Nanobody contacts on the DUF4783 domain-containing protein of Fibrella aquatilis

The target is a DUF4783 domain-containing protein from Fibrella aquatilis, and the binder is a nanobody, a single antibody domain that reaches its target mainly through three loops, CDR1, CDR2 and CDR3. The surface it covers is built largely from helices and the loops beside them, with one strand residue at the edge. It is mixed in character: greasy side chains lie among small polar ones, with acidic and basic groups scattered between. No binding was measured; all structures and outcomes here are computer predictions.

Target sequence: MLLITLPSLTLDNDINVLIISSVKAGKAAPLATYFDKQIELKIDALQVDYTTVSARQAELILGTFFRKYPPYRFEYIYKGGSGNLLYRTGSYYTGEDHYQVYVLMHRRADKRVVIHSLQFRKA
Starting binder sequence: DVQLQASGGGSVQAGGSLRLSCVASQNLSRFNIVGWYRQVPGSQRERVALIAVGMIVYAGSVEGRFTISRDNAKNSIYLQMNNLKPEDSAVYYCRAMNPDSYWGQGTQVTVSS

Here is the predicted structure of the unmutated complex.
């Protein structure tokens, strides 16, 4: 019997559902509630490549991306992590285009998971 | 800050039904994630049902038998549990999250064969 468990696997699963549902709905605001105070944001379609940007500005930029490039399909492909770092990847389909999505998160001492980096890379 | 009050648990025979309720002290609508979780002694708390931004997800073991809903006007989260099995016996906890997590105190469900 495993006596050591990953910190709150249920919480990890819940944020995965939120990421999927927010992206599929094209809604930046629910996803932005999990942003760190500042995040890395890269969105190839908008030529955005900021090593740091405020959570509020990231929300606005992401909202613009969803409106200009609305998704008809989003697939979650891979999850991984090392220590307190968690990463997720997925495929985002819009119009004739395909973007690889990368979400880098970290688990804080209070067990909250926050998004540190969000990237939409043209495939 | 919000407080969640869970109720509706009890003892039923296998095949029976129960409806759990969870009342938030204020403004449930601000929570992007609401859900029901369950725990048996000695095990981790596990997700039973979740609503996130209009998307609903169930544990495989309860799919087709359980229905989660929320009523923001009543600040309430519900879990309708049909065709209950002894394996469903647990303490059930409601949860609301955005991004801080708030838990109800739990309500016991006991299903006898």
């Amino acid at each position: 019997m495993l006596l050591i468990t990953l910190p709150s696997l249920t919480l990890d699963n819940d944020i995965n559902v939120l990421i999927i549902s927010s992206v599929k709905a094209g809604k930046a605001a629910p996803l932005a509630t999990y942003f760190d105070k500042q995040i890395e944001l890269k969105i190839d379609a908008l030529q955005v490549d900021y090593t740091t940007v405020s959570a509020r500005q990231a929300e606005l930029i992401l909202g613009t991306f969803f409106r200009k490039y609305p998704p008809y399909r989003f697939e979650y492909i891979y999850k991984g992590g090392s220590g307190n770092l968690l990463y997720r990847t997925g495929s985002y389909y819009t119009g004739e285009d395909h973007y690889q999505v990368y979400v880098l998160m970290h688990r804080r001492a209070d067990k909250r998971v926050v998004i540190h980096s969000l990237q939409f890379r043209k495939a | 800050d919000v407080q969640l009050q869970a109720s509706g648990g009890g003892s039923v025979q296998a095949g029976g039904s129960l409806r759990l309720s969870c009342v938030a002290s204020q403004n449930l609508s601000r929570f992007n994630i609401v859900g029901w979780y369950r725990q048996v002694p000695g095990s981790q708390r596990e997700r039973v049902a979740l609503i996130a931004v209009g998307m609903i997800v169930y544990a495989g073991s309860v799919e087709g038998r359980f229905t989660i809903s929320r009523d923001n006007a009543k600040n309430s989260i519900y879990l309708q549990m049909n065709n209950l099995k002894p394996e469903d016996s647990a303490v059930y906890y409601c949860r609301a999250m955005n991004p801080d997590s708030y838990w109800g105190q739990g309500t016991q469900v006991t299903v006898s064969s």

Residues are numbered sequentially along each chain, not by an antibody scheme. On the target, the features to keep in mind are the acidic D14, the basic K24, K27 and R112, the greasy L11, V17, L18 and I20, and the polar or aromatic pair T33 and Y34. The starting nanobody was the first template. The model could not place it dependably on the target, so its contacts could not be described.

The first candidate carried P99A in CDR3, exchanging a rigid proline for a small alanine. What P99 touched was unknown, for the reason just given. Our calculations indicated that P99A disfavored complex formation with the target, by a plain margin. The candidate had no dependable placement either, so the contacts do not explain the result. The template stayed as it was.

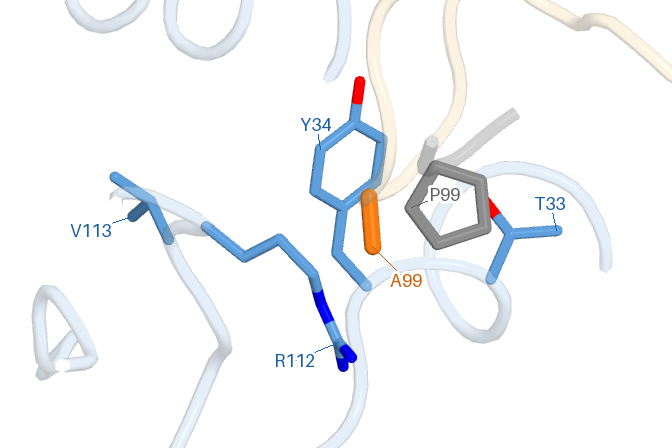
Close-up of P99A, with the old side chain in gray, the new one in orange and the target's T33, Y34, R112 and V113 in blue. In every panel, a dashed line is a polar contact in that particular model; some don't hold up in repeat predictions, and the text doesn't count them.

The next candidate carried R95K, also in CDR3. It exchanged one positively charged side chain for another, and the old arginine again had no reliable contacts to report. In our computational screen, R95K was predicted to strengthen binding by a large margin. The model now placed the binder with K95 in a salt bridge to the target's D14. Opposite charges suit each other there, although arginine is also positive, so charge alone does not account for the gain. This candidate became the template.

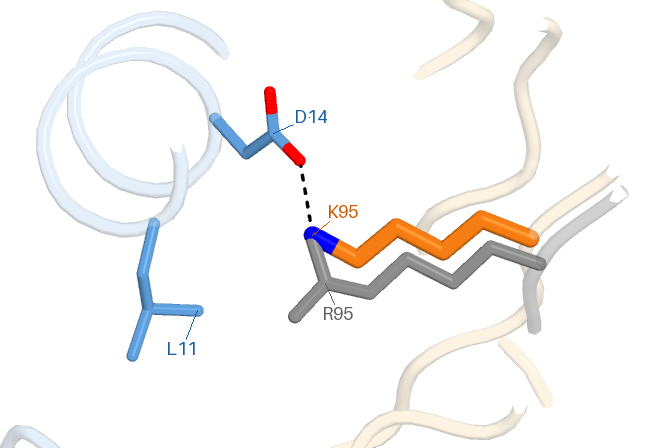
Close-up of R95K, with the target's L11 and D14 drawn.

Two CDR3 mutations came together next: K95R, which restored the earlier arginine, and P99R. In the template, K95 bridged to the target's D14, while P99 lay against its Y34 and R112. The pair was evaluated for its effect on binding to the target, and the computed call was strongly unfavorable. The dependable placement was lost, and with it any view of new contacts. The loss fits the earlier preference for lysine at 95, but the share due to P99R cannot be separated. The template was kept.

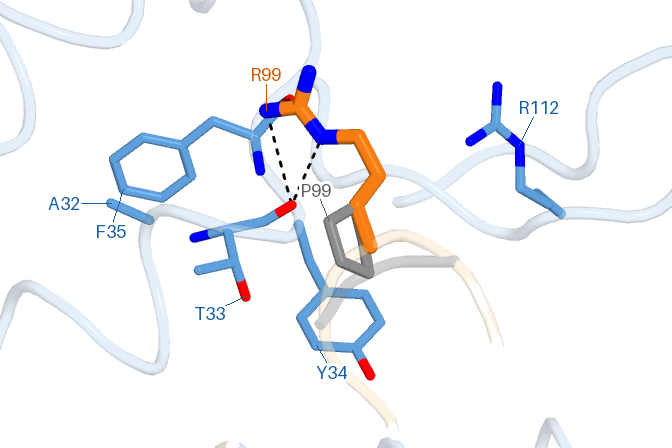
Close-up of P99R, with the target's A32, T33, Y34, F35 and R112 drawn.

In CDR2, G54D replaced a glycine, which has no side chain and made no steady contact with the target, with an acidic residue. Once G54D was introduced, the binder became a tighter one by prediction, and the gain was plain. D54 formed a salt bridge with the target's K27, and its backbone hydrogen-bonded to S21, as did the backbone of neighboring M55. An acid facing a lysine is a likely reason for the improvement. G54D was carried into the template.

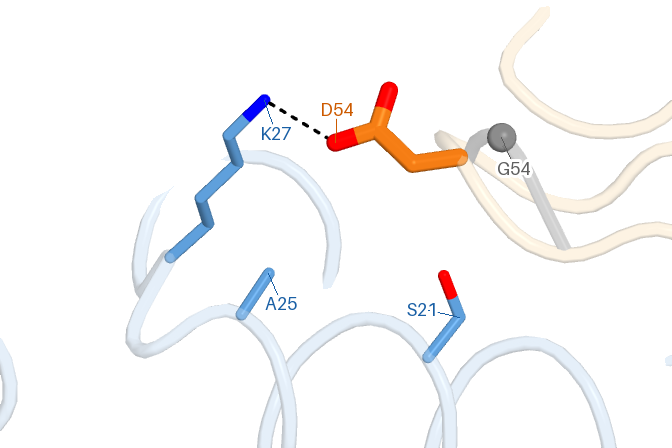
Close-up of G54D, with the target's S21, A25 and K27 drawn.

The following candidate had N98K in CDR3. N98 had hydrogen-bonded to the target's T33 and rested against it. Our calculations indicated that N98K disfavored complex formation with the target, a plain loss. K98 made only slight contact with T33 and Y34, and P99 no longer touched R112, though N32, V53 and D100 of the binder each picked up a contact. Losing the polar contact at T33 probably cost more than those gains returned. The template did not change.

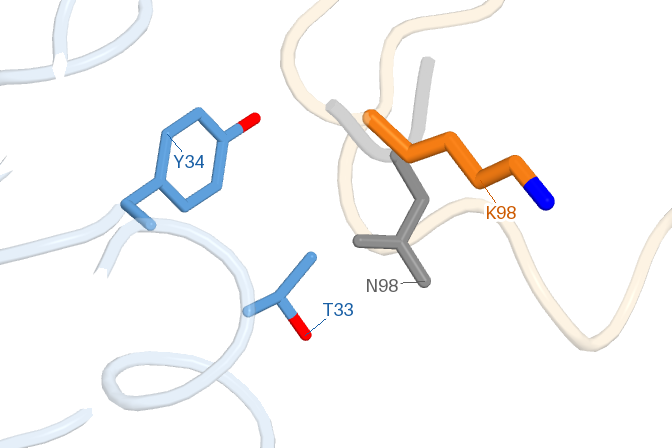
Close-up of N98K, with the target's T33 and Y34 drawn.

Three mutations were then combined: M55L in CDR2, with K95R and P99R in CDR3. M55 had covered the target's V17, I20, S21 and K24 and hydrogen-bonded to S21 through its backbone; K95 bridged to D14; P99 touched Y34 and R112. In our computational screen, the trio was predicted to weaken binding by a large margin. L55 kept contact only with S21. R95 still bridged to D14, while R99 reached T33 and the backbone of F35 but sat near the like-charged R112. N32 of the binder lost its hydrogen bonds to T33 and Y34. Shrinking contact around residue 55 may have contributed, but the three effects cannot be told apart. The template stood.

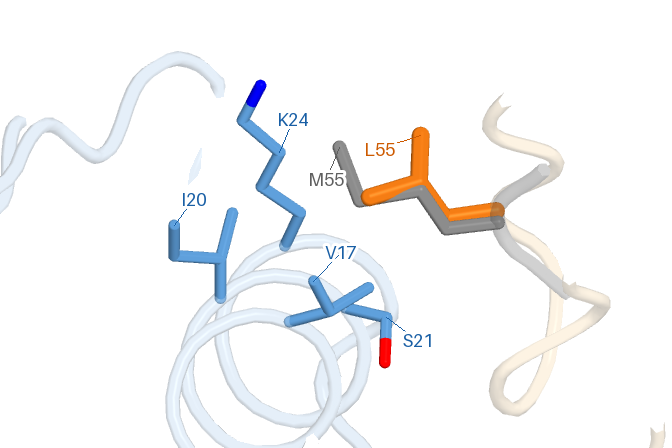
Close-up of M55L, with the target's V17, I20, S21 and K24 drawn.

L50K, at the start of CDR2, came by itself. L50 had nestled against the target's D14 and V17. L50K was evaluated for its effect on binding to the target, and the predicted call was strongly unfavorable. No dependable placement remained. A charged lysine is a poor partner for greasy V17, which may be why, even with the acidic D14 nearby. The template was retained.

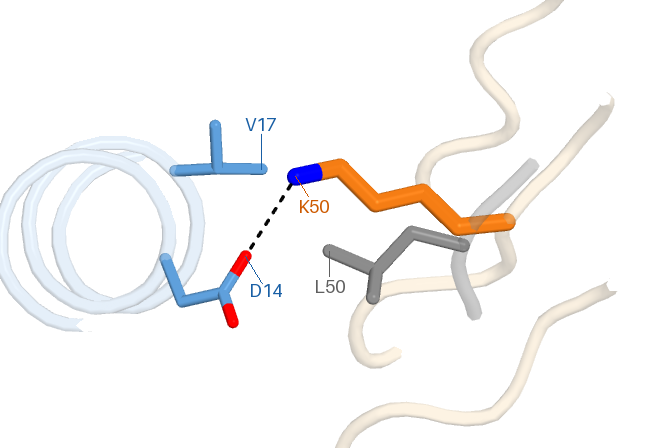
Close-up of L50K, with the target's D14 and V17 drawn.

The next candidate joined I33M in CDR1 with N98V and P99D in CDR3. I33 had contacted the target's D14 and L18, N98 had hydrogen-bonded to T33, and P99 had touched Y34 and R112. Once these three were introduced, the binder became a much weaker one in the model. It could no longer be placed with any assurance. N98V removes a side chain able to hydrogen-bond, a plausible part of the loss, but no single mutation can be blamed. The template was unchanged.

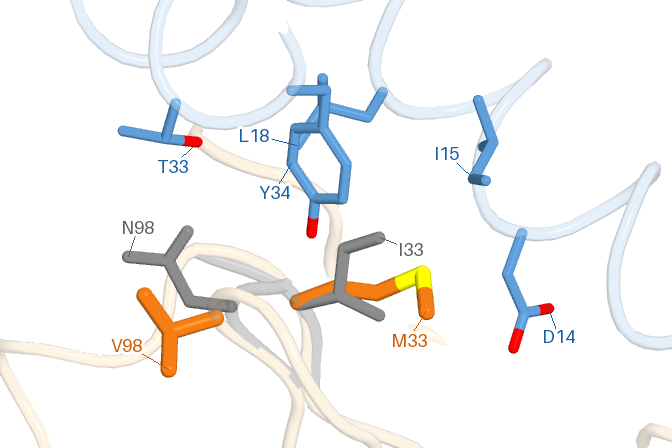
Close-up of I33M and N98V, with the variant laid onto the earlier design's pose and the target's D14, I15, L18, T33 and Y34 drawn.

K95I then tested a greasy side chain in place of the lysine that bridged to the target's D14. Our calculations indicated that K95I disfavored complex formation with the target, and by a large margin. The placement became unreliable. Isoleucine carries no charge and cannot form a salt bridge with D14, which is the likely reason. K95 stayed in the template.

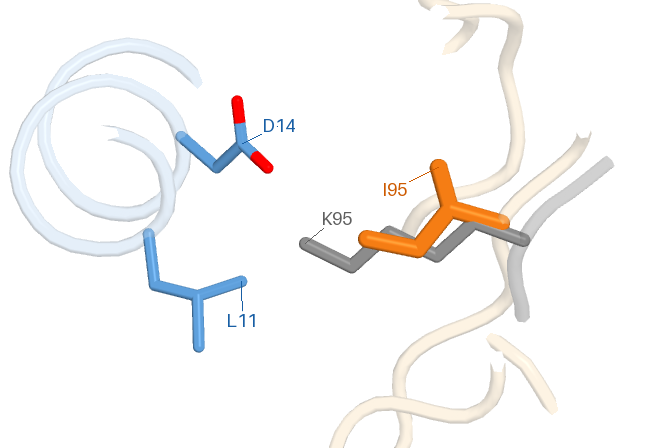
Close-up of K95I, with the target's L11 and D14 drawn.

Two CDR2 mutations followed together, M55S and V57I. M55 had lain across the target's V17, I20, S21 and K24, with a backbone hydrogen bond to S21, and V57 had touched V17. In our computational screen, the pair was predicted to weaken binding, plainly though not drastically. S55 hydrogen-bonded to S21 but gave up the wider contact, and I57 made only marginal contact with V17. Trading a long greasy side chain for a short polar one probably left the target's greasy residues less well covered. The two contributions remain unseparated, and the template was kept.

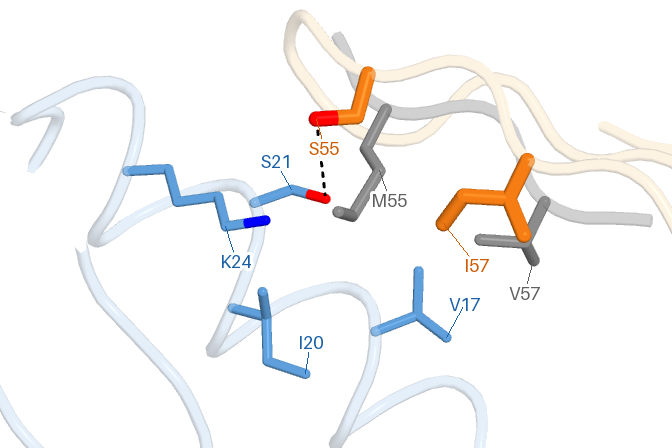
Close-up of M55S and V57I, with the target's V17, I20, S21 and K24 drawn.

The next candidate carried M55E in CDR2 with P99R and D100Y in CDR3. M55 had the broad contact just described, P99 touched the target's Y34 and R112, and D100 formed a salt bridge with R112. The trio was evaluated for its effect on binding to the target, and the computed call was unfavorable. E55 gained a salt bridge with K24 but lost contact with V17 and I20. R99 hydrogen-bonded to the backbone of T33 and F35, close to the like-charged R112, and Y100 contacted D110 and R112. Replacing D100 removed a charge that had matched R112, which may have hurt, but the trio leaves this open. The template did not move.

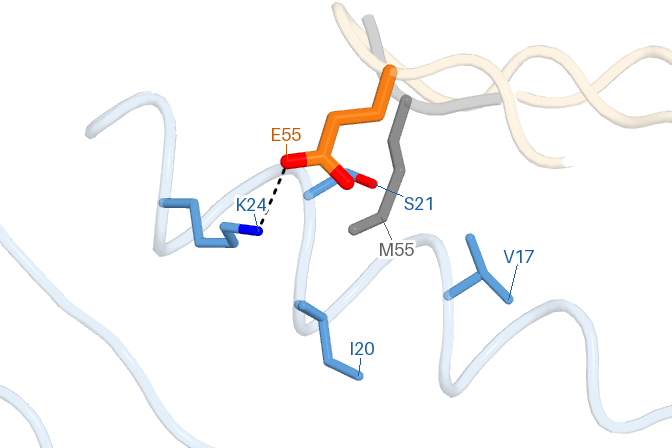
Close-up of M55E, with the target's V17, I20, S21 and K24 drawn.

I33L in CDR1 was then combined with N98K and P99K in CDR3. I33 had touched the target's D14 and L18, N98 had hydrogen-bonded to T33, and P99 had rested on Y34 and R112. Once the three were introduced, the binder became a tighter one by prediction, a plain improvement. L33 kept both of the old contacts, K98 hydrogen-bonded to Y34 through its backbone, and K99 lay against T33. N98K had lost by itself, so its effect appears to depend on its companions; which of them matters is unknown. All three mutations entered the template.

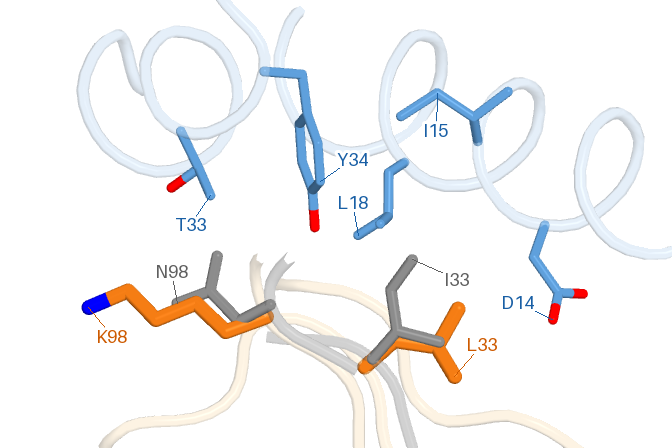
Close-up of I33L and N98K, with the target's D14, I15, L18, T33 and Y34 drawn.

The next candidate changed CDR2 at three places: M55A, V57L and Y58F. In this template M55 contacted the target's I20 and S21, V57 only grazed V17, and Y58 had no steady contact. Our calculations indicated that the trio was neutral toward complex formation with the target. A55 made only slight contact with S21, and L57 only slight contact with V17 and S21, while F58 still touched nothing. New contacts from R47, V53 and K98 of the binder may have offset the smaller side chain at 55. The template was left alone.

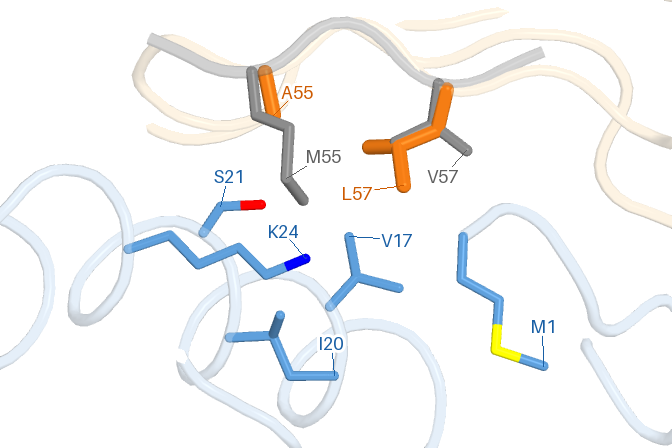
Close-up of M55A and V57L, with the target's M1, V17, I20, S21 and K24 drawn.

N32T in CDR1 was paired with D100E in CDR3. N32 had touched the target's L18 and P30 and hydrogen-bonded to T33 and Y34; D100 had bridged to R112. In our computational screen, the pair was predicted to weaken binding, by a plain margin. T32 kept the hydrogen bond to Y34 but not the one to T33, and E100 still bridged to R112. Binder residues L33 and M97 lost contact with L18. The missing hydrogen bond is one possible reason, though the pair does not isolate it. The template was kept.

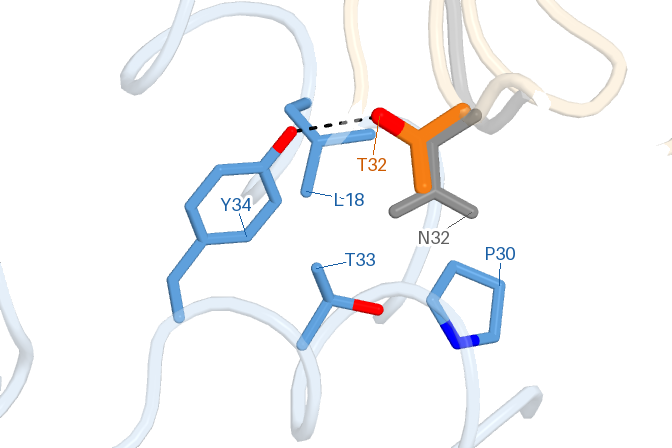
Close-up of N32T, with the target's L18, P30, T33 and Y34 drawn.

Y58F came next by itself, removing a hydroxyl group from a CDR2 side chain that had no steady contact with the target. Y58F was evaluated for its effect on binding to the target, and the predicted call was neutral. F58 had no steady contact either, which is reason enough to expect little change. The template kept its tyrosine.

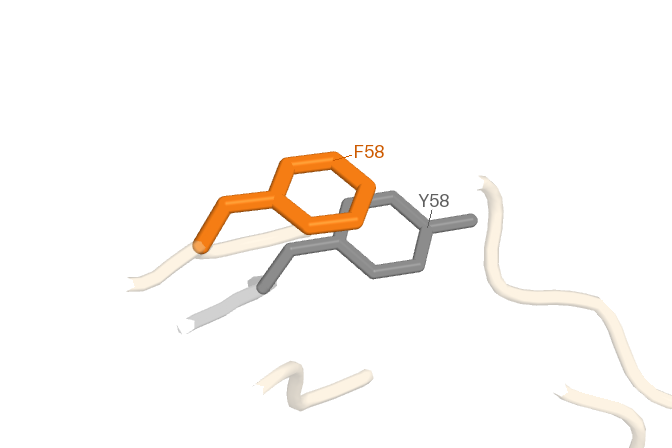
Close-up of Y58F, where no target residue is close enough to be drawn.

N32K in CDR1 and K95H in CDR3 were then tried as a pair. N32 had hydrogen-bonded to the target's T33 and Y34, and K95 had bridged to D14. Once the pair was introduced, the binder became a far weaker one in the model, without a dependable placement. Histidine is less reliably charged than lysine, so a weakened attraction to D14 is a reasonable suspicion, but N32K may share the blame. The template was unchanged.

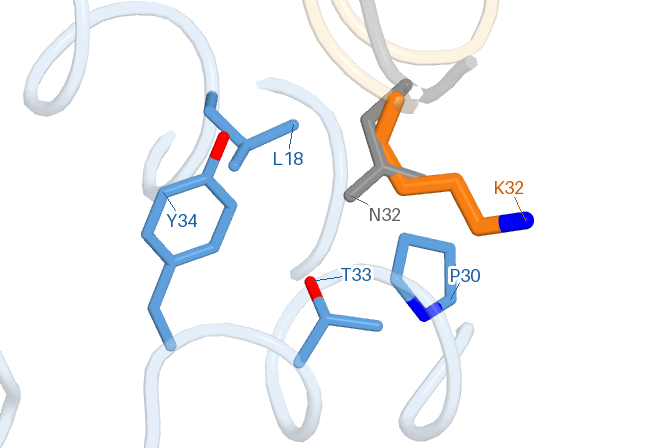
Close-up of N32K, with the target's L18, P30, T33 and Y34 drawn.

The following candidate joined L33K in CDR1 with L50S in CDR2. L33 had contacted the target's D14 and L18, and L50 had lain against V17. Our calculations indicated that the pair strongly disfavored complex formation with the target. The binder lost its dependable placement. Both mutations replaced a greasy side chain with a polar or charged one beside greasy target residues, a likely source of the loss, though not one that can be divided between them. The template remained.

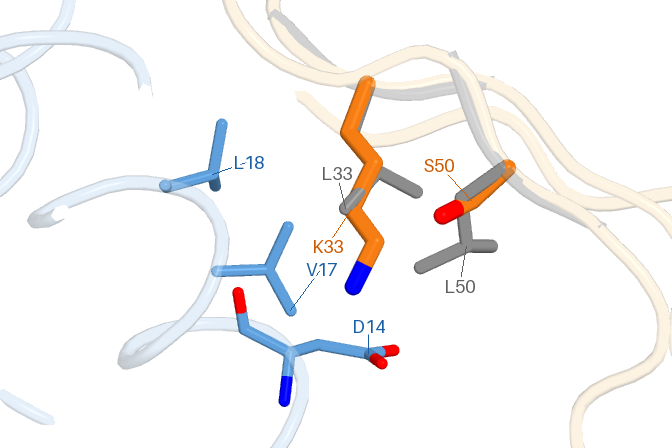
Close-up of L33K and L50S, with the variant laid onto the earlier design's pose and the target's D14, V17 and L18 drawn.

Another pair was L50V in CDR2 with K99R in CDR3. L50 had rested on the target's V17, and K99 on T33. In our computational screen, the pair was predicted to strengthen binding, by a plain margin. V50 only just met V17, while R99 hydrogen-bonded to the backbone of T33 and lay against R112. Y37, a framework residue of the binder, gained contact with D14. The new hydrogen bond from R99 is a plausible source of the gain, but L50V was not tested separately. Both mutations were carried forward.

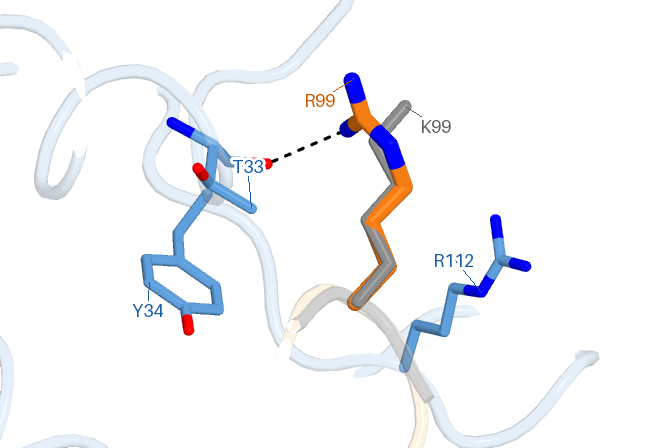
Close-up of K99R, with the target's T33, Y34 and R112 drawn.

That last candidate was the best overall. It was predicted to bind far better than the starting nanobody, and the model placed it with confidence. It differs from the start by I33L, L50V, G54D, R95K, N98K and P99R.

Final binder sequence: DVQLQASGGGSVQAGGSLRLSCVASQNLSRFNLVGWYRQVPGSQRERVAVIAVDMIVYAGSVEGRFTISRDNAKNSIYLQMNNLKPEDSAVYYCKAMKRDSYWGQGTQVTVSS

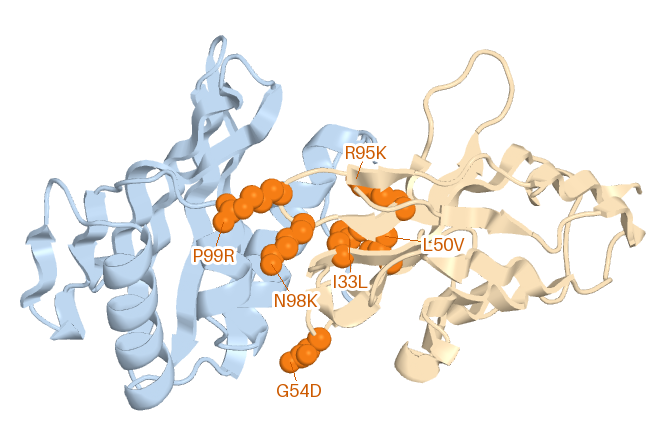
The whole final complex, with the target in pale blue, the binder in pale orange and the side chains that differ from the start as orange spheres.

What, then, does this target want from a binder? The predictions favor a lysine at 95, facing the target's D14: isoleucine alone lost heavily, and arginine did worse despite its charge. They favor an acid at 54, where aspartate meets K27. Positions 33 and 50 appear to want greasy, branched side chains near L18 and V17. Lysine at 50 failed by itself, and the polar or charged replacements at both positions failed together.

Other positions call for more caution. N32 hydrogen-bonds to T33 and Y34, and D100 bridges to R112; their replacements fared worse, but always in company. At 55, a long greasy methionine covers I20 and S21, yet alanine was tolerated in a later template alongside other changes. Positions 98 and 99 depend on context: N98K lost alone and P99R lost in earlier combinations, yet both residues belong to the best design. Position 58 touches nothing and is a poor place to look for gains. Above all, the predictions advise against putting charge against the greasy patch at V17, or removing the charge that faces D14.